Engineer: The target is N-acetylmuramoyl-L-alanine amidase from a Gammaproteobacteria bacterium: MRLGEVRFALVHHDACADTGFHYRITASGKTEACASESERVGRAHCIEIALEGDFSGRPPDDPQLKGLRALLLTLKQRYPRIAIGGHRQVRGEKTTCPGRRFPLRELLDWSRSGLLAERDAALEADVERQYRPPN

The starting nanobody, numbered sequentially along the chain, is: QVQLVESGGGLVQAGGTLKLSCAASGSTSSIKYMAWYRQAPGKQRELVASINSQGNTSYADSVKGRFTISKDNAENTLYLRMNSLKPEDTAVYYCKAVVIDGDERYIYWGQGTQVTVSS

Backbone model:
Amino acid sequence: MRLGEVRFALVHHDACADTGFHYRITASGKTEACASESERVGRAHCIEIALEGDFSGRPPDDPQLKGLRALLLTLKQRYPRIAIGGHRQVRGEKTTCPGRRFPLRELLDWSRSGLLAERDAALEADVERQYRPPN
Amino acid sequence: QVQLVESGGGLVQAGGTLKLSCAASGSTSSIKYMAWYRQAPGKQRELVASINSQGNTSYADSVKGRFTISKDNAENTLYLRMNSLKPEDTAVYYCKAVVIDGDERYIYWGQGTQVTVSS
Repeated sequence: MRLGEVRFALVHHDACADTGFHYRITASGKTEACASESERVGRAHCIEIALEGDFSGRPPDDPQLKGLRALLLTLKQRYPRIAIGGHRQVRGEKTTCPGRRFPLRELLDWSRSGLLAERDAALEADVERQYRPPN
Repeated sequence: QVQLVESGGGLVQAGGTLKLSCAASGSTSSIKYMAWYRQAPGKQRELVASINSQGNTSYADSVKGRFTISKDNAENTLYLRMNSLKPEDTAVYYCKAVVIDGDERYIYWGQGTQVTVSS
């Protein structure tokens, strides 16, 4: 099954039960490709990214966050309108993934700064509504 | 539907080798992603290794160079060869499969197999 047009990059901790992953960011910050971006391993239209670790009690270390940001910049260059988000932002899904201590707001603020700061709230809300998996 | 059954766990001395198997049965043609996870007592479950339908693999840093994931597509069996085992590898090991069938995503887990590495 093909992924379809890429619209989202969704961040998870690697223990997340409900998806496969295209990329995994190791605890040391190395990015490993787990599947082709044309292949669906999770939600339609979504690049599924796992971070190694448990972020319920502590945030990721700086090297891991740098690795994640590097991957997200690469994806933004390939898919300029890609929306970046965390699993807990998916409407209708009850989860704390990627973890209560994962700095999701800081990541989203970073994604909107500089070259990534061009989305408005209306566009982002519209993209988020379209994120829901098909029936 | 897919059923996953793990086997091959057991007690082994540090430095030893084990090979885990995960036999997949049922509607296996749409499996797109498989992985081994482990959960040690008192810890959260963690991803150990993964493999997709094209053979791309990924490993946790803690097992890289020691563990090898592979899949036999003809027999629909996922393997984890574990070399140079350490006491910290002690855990229940679980097999996970992601099935994509049309618009639907399905996640299947096995029951787990215990690996105990004695010092």

Analyst: All structures and binding effects here are computed predictions, not experimental measurements.

Engineer: What does Gly102Glu+Glu104Leu do in the binder's CDR3?

Analyst: Predicted affinity is essentially unchanged, so the starting design remains the current lead. Old and new residues alike only graze the target around Met1 and Arg40. The binder's Asp103 gains a salt bridge to Arg40, without evident benefit.

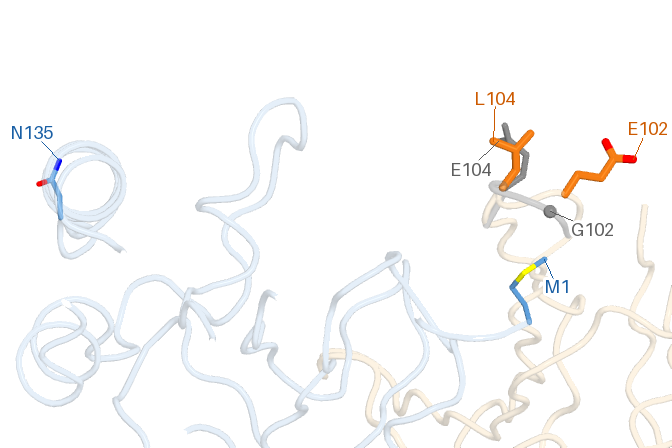
Gly102Glu+Glu104Leu near target Met1 and Asn135, with old side chains gray, new ones orange and target residues blue. Dashes in these pictures mark polar contacts in a single prediction; the description keeps to bonds found in a majority of the models.

Engineer: How about Tyr33Glu in CDR1 with Ser58Met in CDR2?

Analyst: That is a large predicted loss, with no reliable pose. In the current lead, Tyr33 rests against target Gly20, Phe21 and Val41, and Ser58 hydrogen-bonds to target Glu32. A charge may suit that nonpolar patch poorly, and methionine lacks serine's hydroxyl, but either substitution could be responsible.

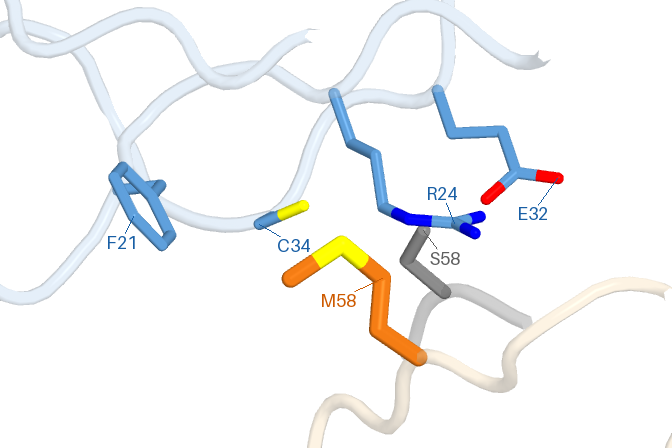
Ser58Met with target Phe21, Arg24, Glu32 and Cys34.

Engineer: And Ser58Thr+Lys96Arg?

Analyst: Computed binding goes down sharply, and the binder's placement becomes uncertain. Lys96, in CDR3, normally hydrogen-bonds to the target backbone at Cys16 and Thr19. Arginine's broader tip might not fit there, or threonine's extra methyl might crowd position 58.

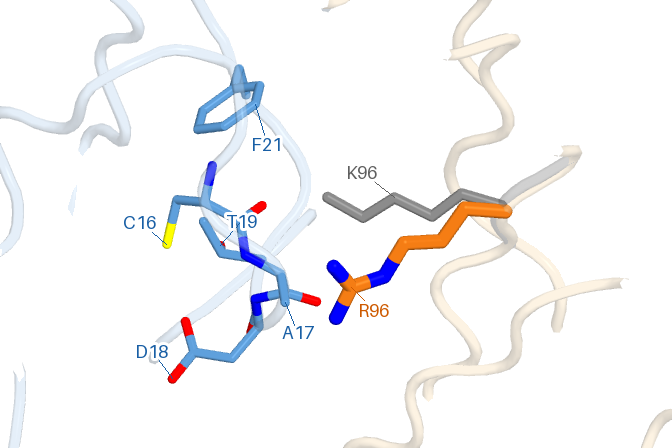
Lys96Arg, overlaid on the earlier pose, with target Cys16, Ala17, Asp18, Thr19 and Phe21.

Engineer: What happens with Lys32Arg+Arg105Tyr?

Analyst: It is far inferior by the score and has no dependable pose. Lys32, in CDR1, only brushes the target, whereas Arg105, in CDR3, forms a salt bridge with target Asp18 and hydrogen-bonds to its backbone. Losing that charge pair is a plausible cause, though this step doesn't isolate it.

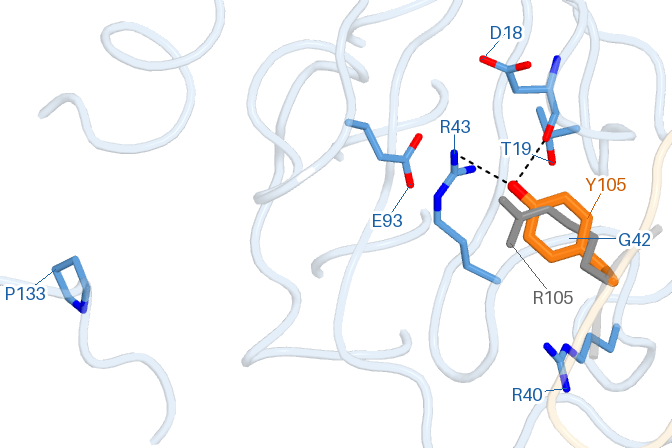
Arg105Tyr with target residues including Asp18, Thr19, Arg40 and Arg43.

Engineer: What about Lys32Phe+Tyr59Gln?

Analyst: The pair is predicted to destabilize the complex greatly, leaving its geometry unresolved. Lys32 lies near target Glu39, and Tyr59, in CDR2, bonds to target Arg24 through its backbone, which glutamine could also do. These contacts don't explain such a large drop.

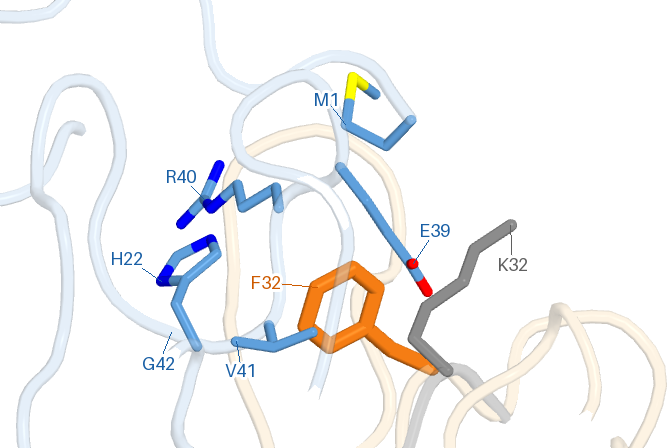
Lys32Phe, overlaid on the earlier pose, with target residues including Met1, Glu39, Arg40 and Val41.

Engineer: How does Ser53Phe fare in CDR2?

Analyst: Computed binding holds about level, and the current lead stays. Serine's hydrogen bond to target Glu39 gives way to ring packing against the same residue, while the binder's Asn52 loses its bond to the Cys34 backbone. The new packing may offset those losses.

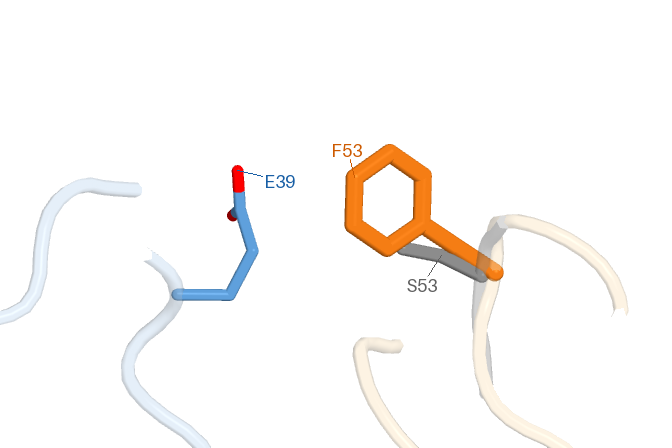
Ser53Phe beside target Glu39.

Engineer: And Asp103Gly in CDR3?

Analyst: Predicted affinity increases, making this the current lead. Both residues hydrogen-bond to target Arg40 through their own backbone, so that contact needs no side chain. Shedding a carboxylate may lower the cost of displacing water, but the contacts don't show why it helps.

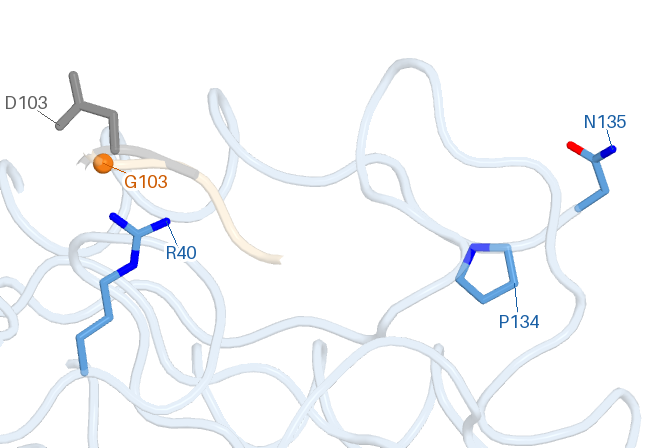
Asp103Gly with target Arg40, Pro134 and Asn135.

Engineer: With Gly103 in place, what does Gln54Asn do in CDR2?

Analyst: It gives a predicted loss and is dropped. Glutamine only skims target Ser36 and Glu39, while the shorter asparagine hydrogen-bonds to Glu39. The added bond leaves the decline unexplained.

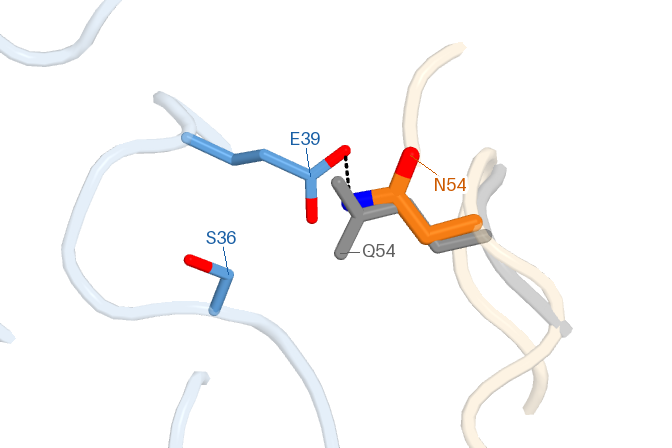
Gln54Asn with target Ser36 and Glu39.

Engineer: What about Tyr33Val?

Analyst: Predicted affinity decreases steeply, and no convincing pose emerges. Valine is probably too short to reach the target surface that tyrosine covers at Gly20, Phe21 and Val41. Being hydrophobic is apparently not enough here.

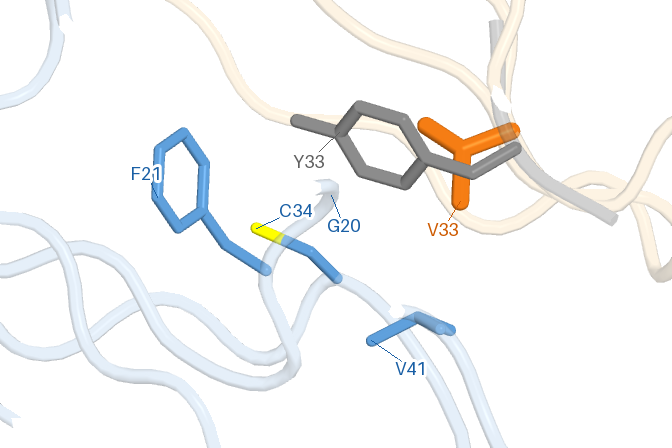
Tyr33Val with target Gly20, Phe21, Cys34 and Val41.

Engineer: And Tyr33Gln with Asn52Ser in CDR2?

Analyst: This is a large predicted gain, and both enter the current lead. Gln33 trades ring packing for hydrogen bonds to the target backbone at Phe21 and Cys34. Its long, neutral amide can donate hydrogen bonds, which neither valine's side chain nor charged glutamate's can. Ser52 stays against target Ala35 but gives up asparagine's bond to Glu39, and the binder's Asn56 settles against Cys34 and Ala35. The credit belongs to the pair.

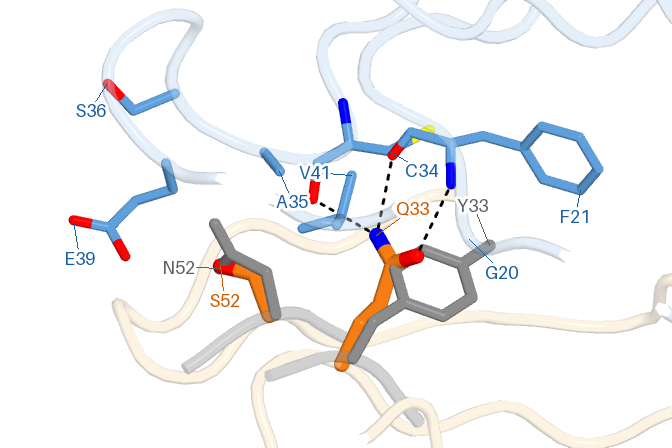
Tyr33Gln+Asn52Ser with target residues including Phe21, Cys34, Ala35 and Glu39.

Engineer: From there, what does Tyr59Ser+Gly103Ile do?

Analyst: There is little predicted change, so neither is kept. Position 59 still bonds to target Arg24 and position 103 to Arg40, both through the binder's backbone, which may explain the tolerance. Isoleucine adds packing against target Pro133, with no net advantage for the pair.

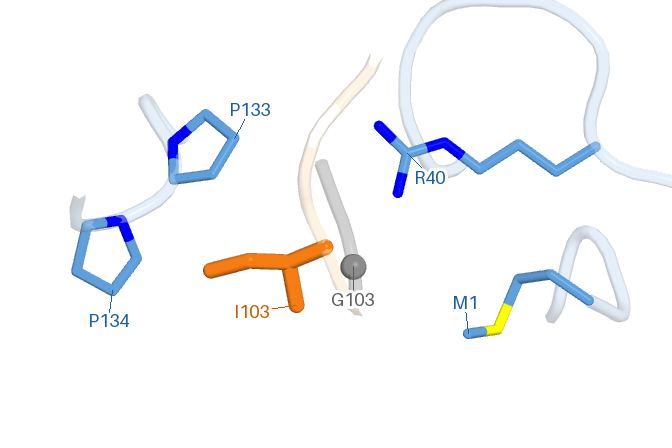
Gly103Ile with target Met1, Arg40, Pro133 and Pro134.

Engineer: How about Asn56Arg in CDR2 with Ile100Met in CDR3?

Analyst: Computed binding goes down a long way. Arg56 extends asparagine's packing to target Ala33, while Met100 keeps isoleucine's contact with target Arg40 but loses Met1. A charge against small, uncharged residues could be costly, as could losing isoleucine's branched shape.

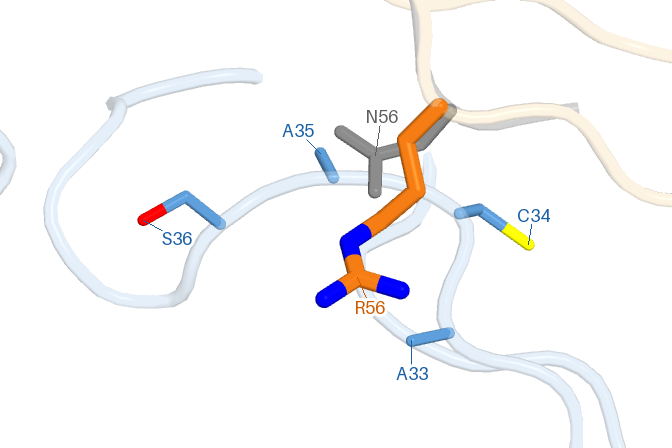
Asn56Arg with target Ala33, Cys34, Ala35 and Ser36.

Engineer: And Gln54Glu+Asn56Tyr?

Analyst: It is superior by the score and becomes the current lead. Tyr56 covers target Ala33 through Ser36, where asparagine met only Cys34 and Ala35, and a flat ring plausibly suits these small residues. Glu54 packs against target Glu39 as glutamine did, despite their like charges, and the binder's Lys32 gains a salt bridge to Glu39. Neither substitution is tested alone.

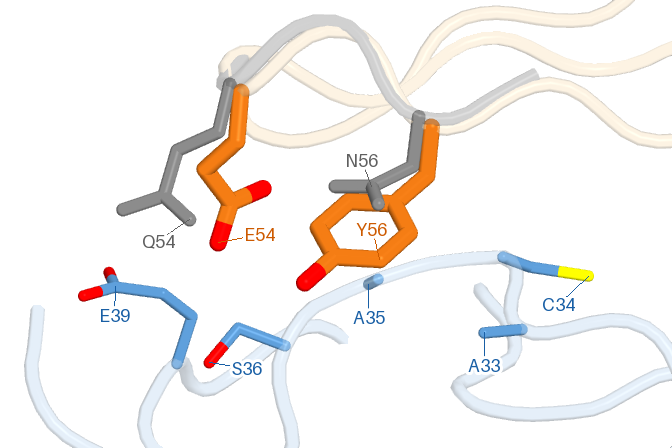
Gln54Glu+Asn56Tyr with target Ala33, Cys34, Ala35, Ser36 and Glu39.

Engineer: What does Ser50Tyr+Tyr56Thr do in CDR2?

Analyst: The predicted loss is large. Thr56 hardly reaches target Ala33, giving up the ring's broad coverage, and Tyr50 merely grazes target Phe21, as serine grazed Cys34. The Lys32 salt bridge also disappears. Lost packing at 56 is a likely cause, though bulk at 50 may contribute.

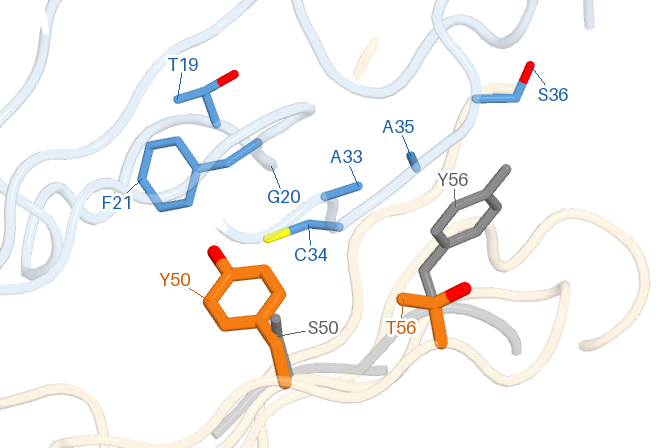
Ser50Tyr+Tyr56Thr with target residues including Phe21, Ala33, Cys34 and Ala35.

Engineer: And Ser58Tyr+Tyr59Ser?

Analyst: Predicted affinity decreases, so the current lead stands. Tyr58 hydrogen-bonds to target Arg24 and packs more widely, but serine's bond to target Glu32 is gone. So are position 59's backbone bond, which in this lead goes to Glu32, and the Lys32 salt bridge. Since Ser59 was tolerated in another pairing, the bulkier residue at 58 is the likelier cause.

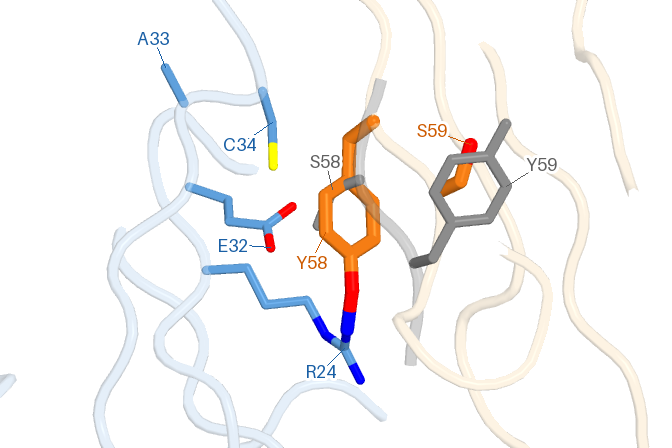
Ser58Tyr+Tyr59Ser with target Arg24, Glu32, Ala33 and Cys34.

Engineer: Which design comes out best overall?

Analyst: The one carrying Tyr33Gln+Asn52Ser+Gln54Glu+Asn56Tyr+Asp103Gly, which is far superior to the start by the score and has a confidently predicted interface: QVQLVESGGGLVQAGGTLKLSCAASGSTSSIKQMAWYRQAPGKQRELVASISSEGYTSYADSVKGRFTISKDNAENTLYLRMNSLKPEDTAVYYCKAVVIDGGERYIYWGQGTQVTVSS

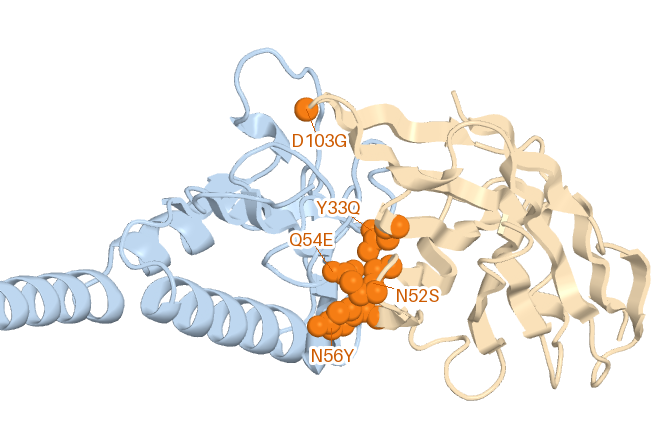
The whole final complex, with the target pale blue, the binder pale orange and side chains that differ from the start as orange spheres.

Engineer: What does this target want from a binder?

Analyst: The predictions favor glutamine at binder position 33, bonding to the backbone of target Phe21 and Cys34, paired with a small serine at 52. They favor an aromatic ring at 56 over target Ala33 through Ser36, obtained together with Glu54. At 103 the backbone makes the bond, and glycine is preferred to aspartate.

They also favor keeping binder Lys32 for target Glu39, Ser58 for Glu32, Lys96 for the Thr19 backbone, Ile100 for Met1 and Arg40, and Arg105 for Asp18, though these were changed only in pairs. The framework contributes too, with Tyr37 and Leu47 at target Asp14, Asp61 at Ser28 and Lys64 at Glu32, all untested.

Avoid valine at 33 and asparagine at 54 and, more tentatively, an acid at 33, arginine or threonine at 56, and bulk at 50 or 58. An extra hydrogen bond or wider packing does not by itself mean better predicted binding.